How a small helical binder meets a flavodoxin-like surface

The target is a flavodoxin-like domain-containing protein from Chloroflexota. The binder is a 73-residue minibinder with three helices. Every structure and outcome here is computed by a prediction model; none has been checked by experiment.

Target sequence: MDKRILITYGTVAGSTKEVAQAIGEEMQNAGALVEIKPVEDVKSVAGYDGLVVGSAVRMFHLLGKTRRFLRKHKNALANLPLAFFVVCLTMGEETPENIKKAKGYAKPMLEVKNPVSLGLFGGCIDHDKLTDFFGKSMKSLPEQDHRDWDKIREWGKDTLAEMFD

Starting binder sequence: MMTAEEIYEEIKRLLKELFEMAGREDRTLEDLEDDELDEEVAAIFEKLGKTNEEAREKFERLKELIIISAQMQ

Modelled complex:
């Protein structure tokens, strides 16, 4: 499979970047040509066969940079196989209520297109990575990591298959 | 307790007041996810947050709301 995939992500502390990297590894292992870039580095989505767009959540919303990326590229994204993922503390517990909340954060993504898949993943608090002003306030919370790497990697594998099925 | 929307609006209210205290009353705060907002707030904190009693109290409340929001999302 020689499909060219862009995985792009919005992150503040880097946890969402690491999720994007794990997804990219699974897609590369399955034979895709993968590029991984933060949303701020993407000038055009031309030349890709499919897109994955991921974001962290702050203040109950996708990051502003991710929402701007979605608005800027809306028409081009709608014409491609598209998957989304969200990384948030809410998904530390996968209750029906928390799934509903996490889907709510994804609303600006879903307004672009019904994706082939929407991934909802647990986030983390890593004190060493909380270097911005708002992030530093969260250092009073205990360190925690709710990322389920088996779930994330399986999602990447399944999503690639669904994009071109 | 407070809903996600009530927390979001209270954070905006506190930030508006802090920007006004810092002489930035023209700063619009329609979107808390603005890339530049974090650095601007940090600068206000360094200028006012340790020496101005009213600003210090607003920053303490802001920190509390940020922690609550993180626990809810």
């Amino acid at each position: 499979m020689d499909k060219r995939i862009l995985i792009t992500y919005g992150t503040v502390a880097g946890s969402t970047k690491e999720v994007a990297q794990a997804i990219g590894e699974e897609m590369q292992n399955a034979g895709a040509l993968v590029e991984i870039k933060p949303v701020e580095d993407v000038k055009s989505v031309a030349g890709y066969d499919g897109l994955v767009v991921g974001s962290a959540v702050r203040m109950f919303h996708l990051l502003g940079k991710t929402r701007r990326f979605l608005r800027k590229h809306k028409n081009a994204l709608a014409n491609l196989p598209l998957a989304f993922f969200v990384v948030c503390l809410t998904m530390g517990e996968e209750t029906p209520e928390n799934i509903k909340k996490a889907k709510g954060y994804a609303k600006p993504m879903l307004e672009v297109k019904n994706p082939v898949s929407l991934g909802l993943f647990g986030g983390c608090i890593d004190h060493d990575k909380l270097t911005d002003f708002f992030g530093k306030s969260m250092k009073s919370l205990p360190e925690q990591d709710h990322r389920d790497w088996d779930k994330i990697r399986e999602w990447g594998k399944d999503t690639l298959a669904e994009m071109f099925d | 307790m407070m809903t996600a929307e009530e927390i979001y609006e209270e954070i905006k209210r506190l930030l508006k007041e802090l920007f006004e205290m810092a002489g930035r009353e023209d700063r619009t705060l329609e979107d808390l996810e603005d890339d530049e907002l974090d650095e601007e707030v940090a600068a206000i904190f360094e200028k006012l947050g340790k020496t101005n009693e009213e600003a210090r109290e607003k920053f303490e409340r802001l920190k509390e709301l940020i922690i609550i929001s993180a626990q809810m999302q």

In the starting model, binder helix 1 sets A4, I7, Y8 and I11 against the target's M59, F60 and H61. The loop after it brings D31 and E33 to a basic stretch that includes R67 and R68. On helix 2, D35 pairs with R68, while L37, D38, V41, A42 and F45 cover F133 and F134. Helix 3 adds I66, S69 and M72, and Q73 at the chain's end hydrogen-bonds with the target's backbone. Each variant below is built on the best design so far and compared with it.

1. The first variant carries Y8→A and L32→F. It scores level with the starting design, which stays the best so far. Y8 lies against the target's M59 and H61, whereas A8 only grazes F60 and H61. L32 rests on M59; F32 merely skims G64. E33 also loses its hydrogen bond to H61, but D31 gains a salt bridge with R71. That added charge pairing may offset some of the lost contact.

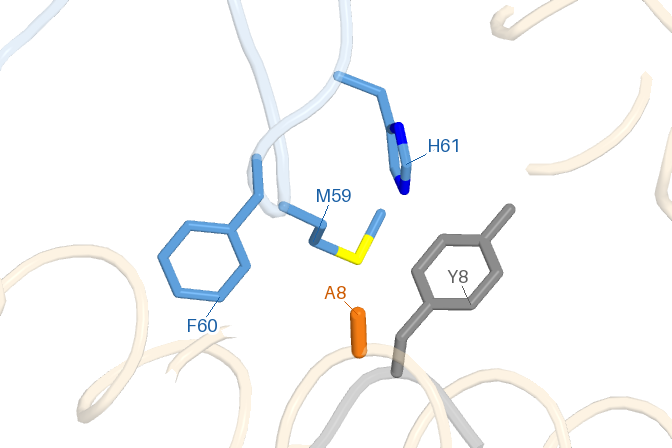
Y8→A beside the target's M59, F60 and H61, with the old side chain in gray, the new one in orange and the target's residues in blue. Only one of the repeated predictions is pictured each time, with dashes for its possible hydrogen bonds; the text follows the consensus of the predictions, so the two can differ.

2. Next come S69→D and Q73→F, at the end of helix 3 and the chain's last position. The pair scores far below the best so far and is dropped. Q73's side chain hydrogen-bonds to the backbone of the target's M59 and F60, and its own backbone pairs with L89 and T90. F73 loses all of this and only brushes N98 and K101. D69 still touches F60. A likely factor is that phenylalanine's side chain cannot replace glutamine's hydrogen bonds, though the two edits are not separated.

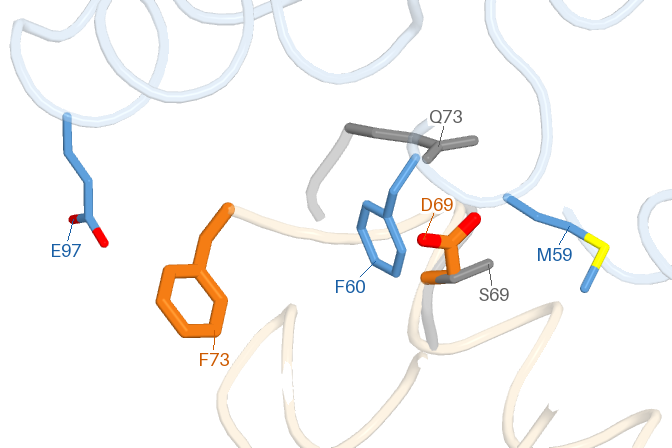
Q73→F and S69→D near the target's M59, F60 and E97, with the old binder laid onto the new pose.

3. This variant makes four substitutions: L37→F and D38→V on helix 2, K63→N and Q71→R on helix 3. The score hardly moves, so the best design is unchanged. F37 loses L37's contact with the target's F134. V38 still covers D132, F133 and F134 but gives up D38's hydrogen bonds to the backbone. N63 now hydrogen-bonds to S137, and R71 stays against L141. One plausible balance is that valine also removes a negative charge from beside D132.

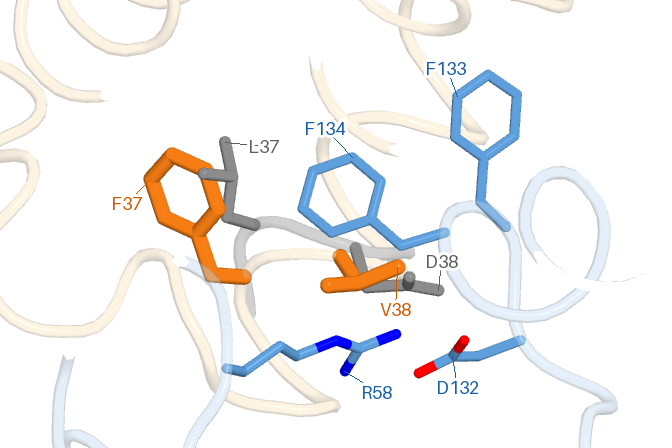
D38→V and L37→F beside the target's R58, D132, F133 and F134.

4. Here M21→L, D38→N, I67→V and M72→Q are combined. The result is a tie, and the starting design remains the reference. Position 21 touches nothing on the target before or after. V67 keeps I67's contact with L141, and Q72 keeps M72's contact with F60. N38 still covers D132, F133 and F134, and now hydrogen-bonds to D132. Asparagine is uncharged, so it should avoid aspartate's repulsion there, but no clear gain follows.

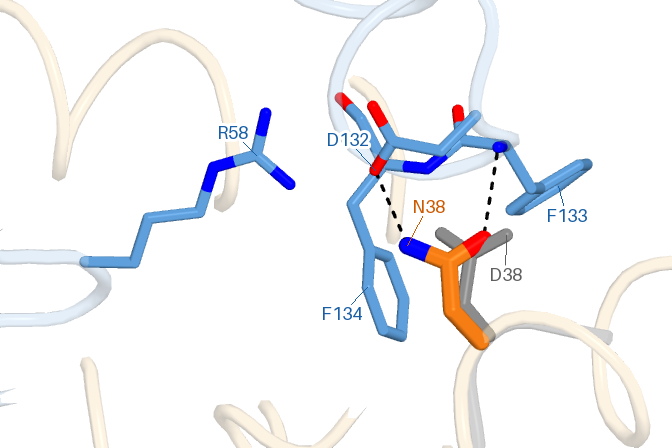
D38→N beside the target's R58, D132, F133 and F134.

5. The substitutions are D38→Y on helix 2 and K63→R on helix 3. Together they score far below the best so far, and neither is kept. Y38 touches the target's R58 and F134 but loses D38's contacts with D132 and F133 and its backbone hydrogen bonds. R63 keeps S137 and adds F133. Nearby, Y8 leaves M59, L37 leaves F134 and A42 leaves F133. Tyrosine's bulk may be what disturbs these neighbors.

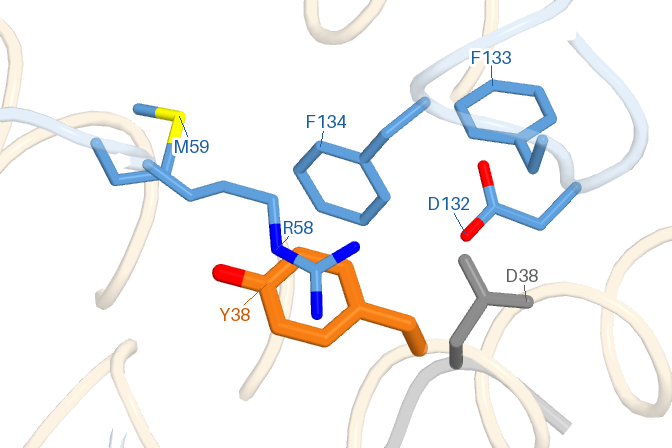
D38→Y beside the target's R58, M59, D132, F133 and F134.

6. This variant changes D35→K, L62→F, S69→D and A70→R. It falls far short of the best design so far, which stands. Before the change, D35 pairs with the target's R68, L62 grazes F133 and F134, S69 touches F60 and A70 sits on M138. The new model settles on no reliable placement, so new contacts cannot explain the drop. K35 would put positive charge near K65 and R68, a plausible handicap, but the four edits cannot be told apart.

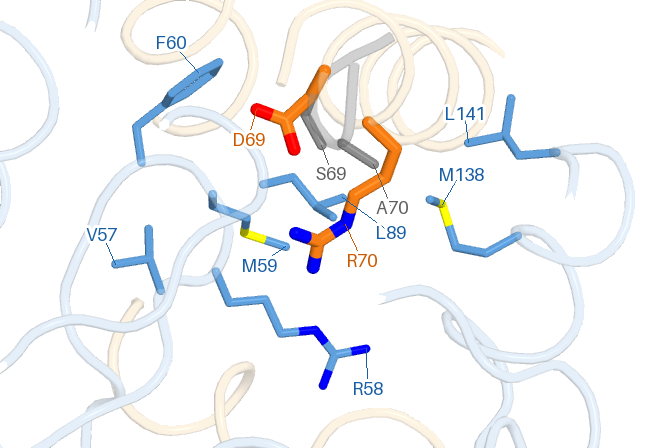
A70→R and S69→D near the target's V57, R58, M59, F60, L89, M138 and L141.

7. I7→F, D31→S, E33→D and F45→A are tried together. The variant scores below the best so far and is set aside. F7 still meets the target's F60, and A45 still meets F133. S31 has no charge to replace D31's salt bridge with R67. D33 pairs with R68 instead of R67 and leaves H61 and L63, while D35 loses its own bridge to R68. Weaker charge pairing is a reasonable partial explanation, even though D34 gains hydrogen bonds to the backbone of G64 and K65.

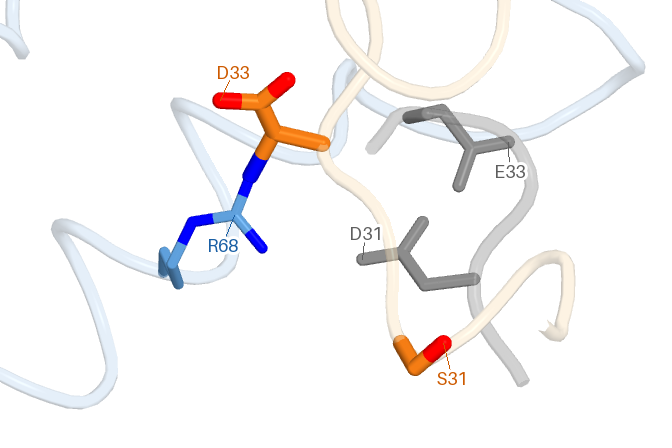
E33→D and D31→S near the target's R68, with the old binder laid onto the new pose.

8. Four larger side chains arrive at once: A4→M, L32→F, D38→Y and S69→W. The score drops far below the best so far, and none is carried forward. In the parent, A4 and S69 both touch the target's F60, L32 touches M59, and D38 sits over F133 and F134. The model offers no dependable pose for the variant, so there are no contacts to compare. Added bulk at positions already close to the target may be hard to fit.

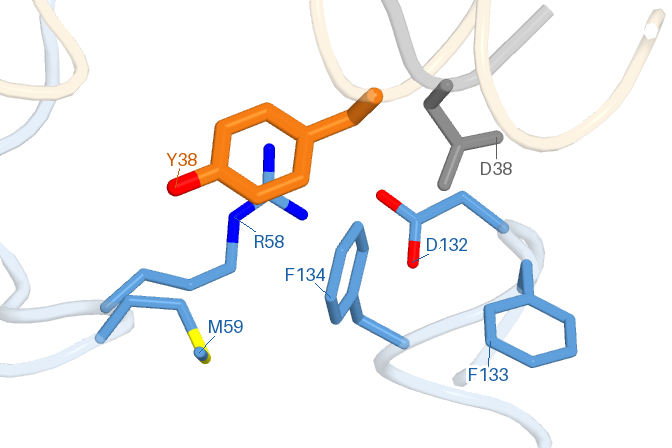
D38→Y beside the target's R58, M59, D132, F133 and F134.

9. D31→Q and D35→S remove two negative charges facing the target's basic stretch. The variant ranks below the best design so far, which is retained. D31's bridge to R67 and D35's bridge to R68 both vanish, and neither Q31 nor S35 holds a contact of its own. E33 swings from R67 and H61 to R68, a partial substitute. The simplest inference is that uncharged side chains cannot make up for the lost salt bridges.

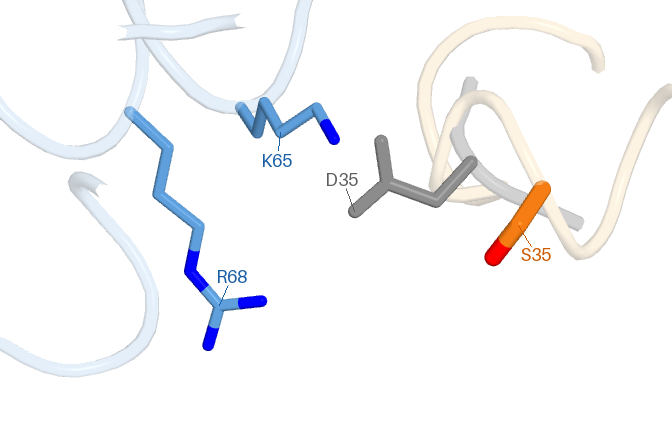
D35→S beside the target's K65 and R68.

10. Two helix 2 residues change: V41→A and F45→H. The variant scores above the starting design and becomes the best so far, with both substitutions carried forward. A41 still touches the target's F133 and F134, and H45 still touches F133. E33 now bridges R68 as well as R67, and D34 reaches L63, although D31 loses its bridge to R67. The smaller alanine may let the helix sit more comfortably, but the contacts do not prove it or divide the credit.

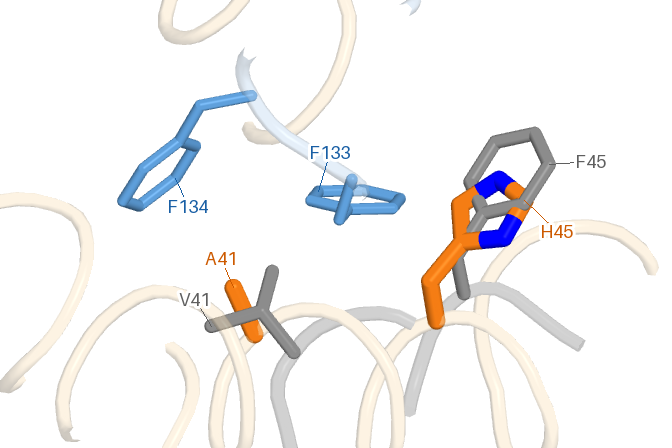
V41→A and F45→H beside the target's F133 and F134.

11. On this new parent come I11→E, I66→A, S69→V and Q71→T. The combination scores far below it, and the parent stays in place. E11 still touches the target's M59, V69 touches M59 and F60, and T71 keeps L141. A66 is the clearest loss: I66 covers M59, F134 and S137, while alanine only grazes the last two. I7 and Y8 also lose contacts. Less greasy surface is a fair partial explanation.

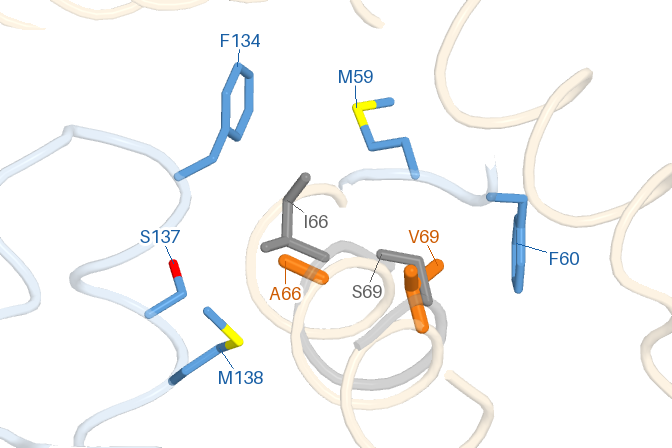
I66→A and S69→V near the target's M59, F60, F134, S137 and M138.

12. D35→G and D38→N sit close together on helix 2. This pair also lands far below the best so far and is rejected. G35 has no side chain to hold D35's salt bridge with the target's R68, and only brushes D132. N38 keeps D132 but loses F133, F134 and the backbone hydrogen bonds. D38→N appeared earlier in a variant that tied, so the loss of charge at 35 is the likelier problem, though not an isolated one.

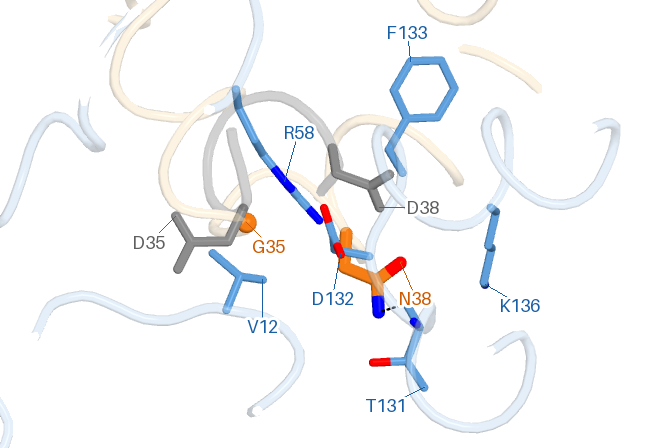
D38→N and D35→G near the target's V12, R58, T131, D132, F133 and K136, with the old binder laid onto the new pose.

13. F59→L on helix 3 is paired with Q73→Y at the chain's end. The variant scores below the best so far, so both are dropped. L59 only grazes the target's F133, which F59 covers more fully. Y73 touches F60, L89 and T90, but all of Q73's hydrogen bonds, to V57, M59, F60, L89 and T90, are gone. Tyrosine's ring contact seems a poor exchange for that polar network.

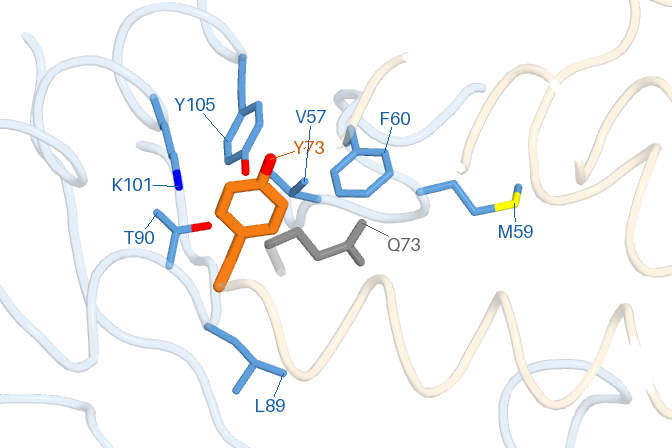
Q73→Y beside the target's V57, M59, F60, L89, T90, K101 and Y105.

14. This variant combines A4→P and I7→T on helix 1 with L37→M and D38→N on helix 2. It scores above its parent and takes over as the best so far, keeping all four substitutions. P4 and T7 still touch the target's F60, and M37 still touches F134. N38 keeps D38's contacts and backbone hydrogen bonds, while D34 gains a salt bridge with R58. Removing the like charge beside D132 may help, but no single edit can claim the gain.

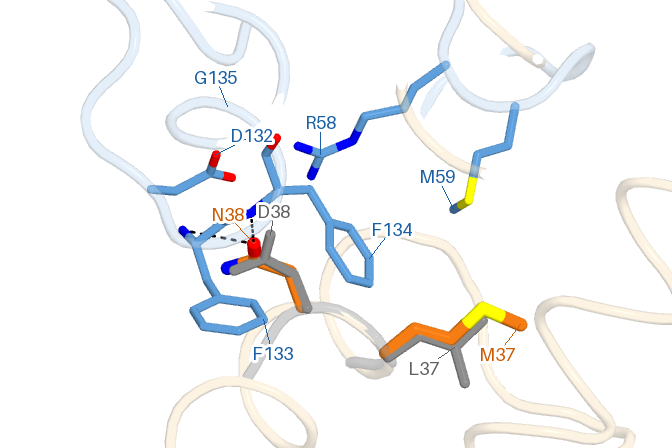
D38→N and L37→M near the target's R58, M59, D132, F133, F134 and G135.

15. E36→W on helix 2 joins M72→I on helix 3. The outcome is a lower score, and the parent is kept. W36 grazes the target's R68 just as E36 does, and I72 still touches F60. The shift is at E33, which loses its bridge to R68 and its contact with G64, while D31 regains a bridge to R67. Tryptophan also gives up glutamate's negative charge near a basic stretch, which may contribute.

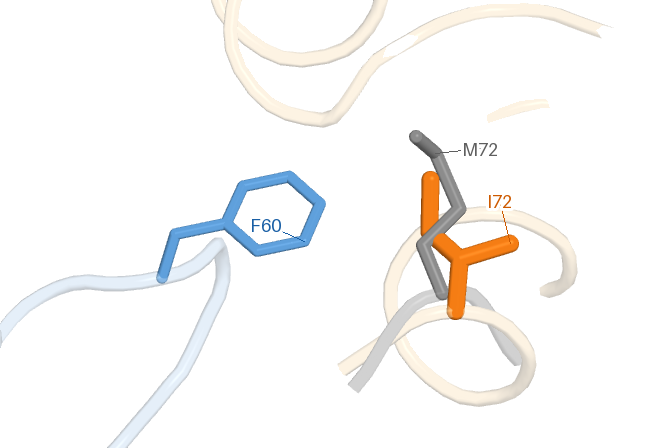
M72→I beside the target's F60.

16. The last variant brings E33→Q, A42→D, I66→L and I67→K. It scores far below the best design so far, which therefore stands. E33 bridges the target's R67, R68 and R71; Q33 is uncharged and rests on R58, M59 and L63 instead. D42 still touches F133, L66 loses S137, and K67 trades S137 and L141 for S140. D34 also loses its bridge to R58. Lost charge pairing fits the drop, but the other edits may share in it.

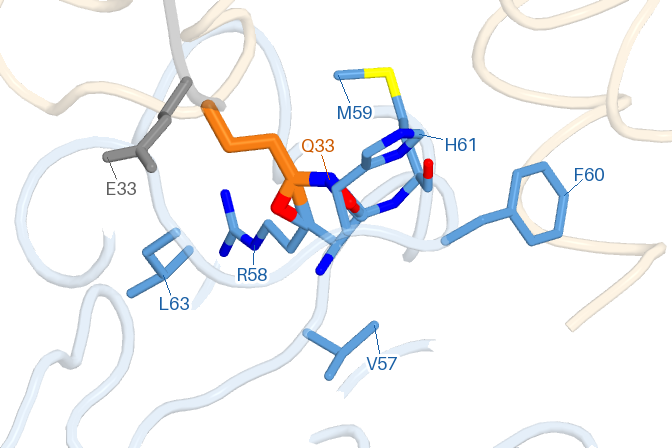
E33→Q near the target's V57, R58, M59, F60, H61 and L63, with the old binder laid onto the new pose.

The best design overall is the one from variant 14, which scores far above the start. It carries A4→P, I7→T, L37→M, D38→N, V41→A and F45→H.

Final binder sequence: MMTPEETYEEIKRLLKELFEMAGREDRTLEDLEDDEMNEEAAAIHEKLGKTNEEAREKFERLKELIIISAQMQ

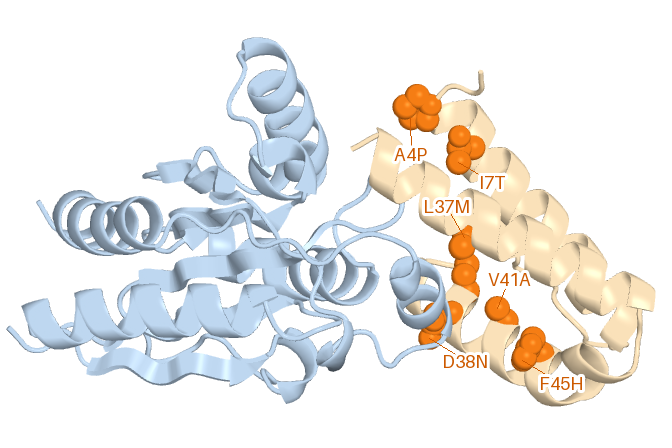
The whole final complex, with the target in pale blue, the binder in pale orange and the side chains that differ from the start as orange spheres.

What this target wants from a binder

The predictions favor acidic side chains facing the target's basic stretch. E33 meets R67, R68 and R71, D34 meets R58, and D35 meets R68. Every variant that replaces D35, or alters E33 even to aspartate, scores lower, always alongside other edits.

Around the target's F133 and F134, they favor a close-fitting helix 2: M37, N38, A41, A42 and H45. Position 38 tolerates asparagine, and valine once tied, but both variants with tyrosine there fall far behind. On helix 3, F59 and I66 look worth keeping: the leucine at 59, and the alanine and leucine at 66, all come in losing combinations.

Near F60, small residues serve well at positions 4, 7 and 69. Serine is the safest choice at 69, since aspartate, tryptophan and valine all appear in variants that score far lower. At the chain's end, Q73 suits the exposed backbone, and both aromatic replacements lose hydrogen bonds and rank lower.

What to avoid, then, is losing negative charge opposite the arginines, crowding position 38, or trading Q73's polar contacts for a ring. Because most edits were tested in groups, these are leanings rather than rules.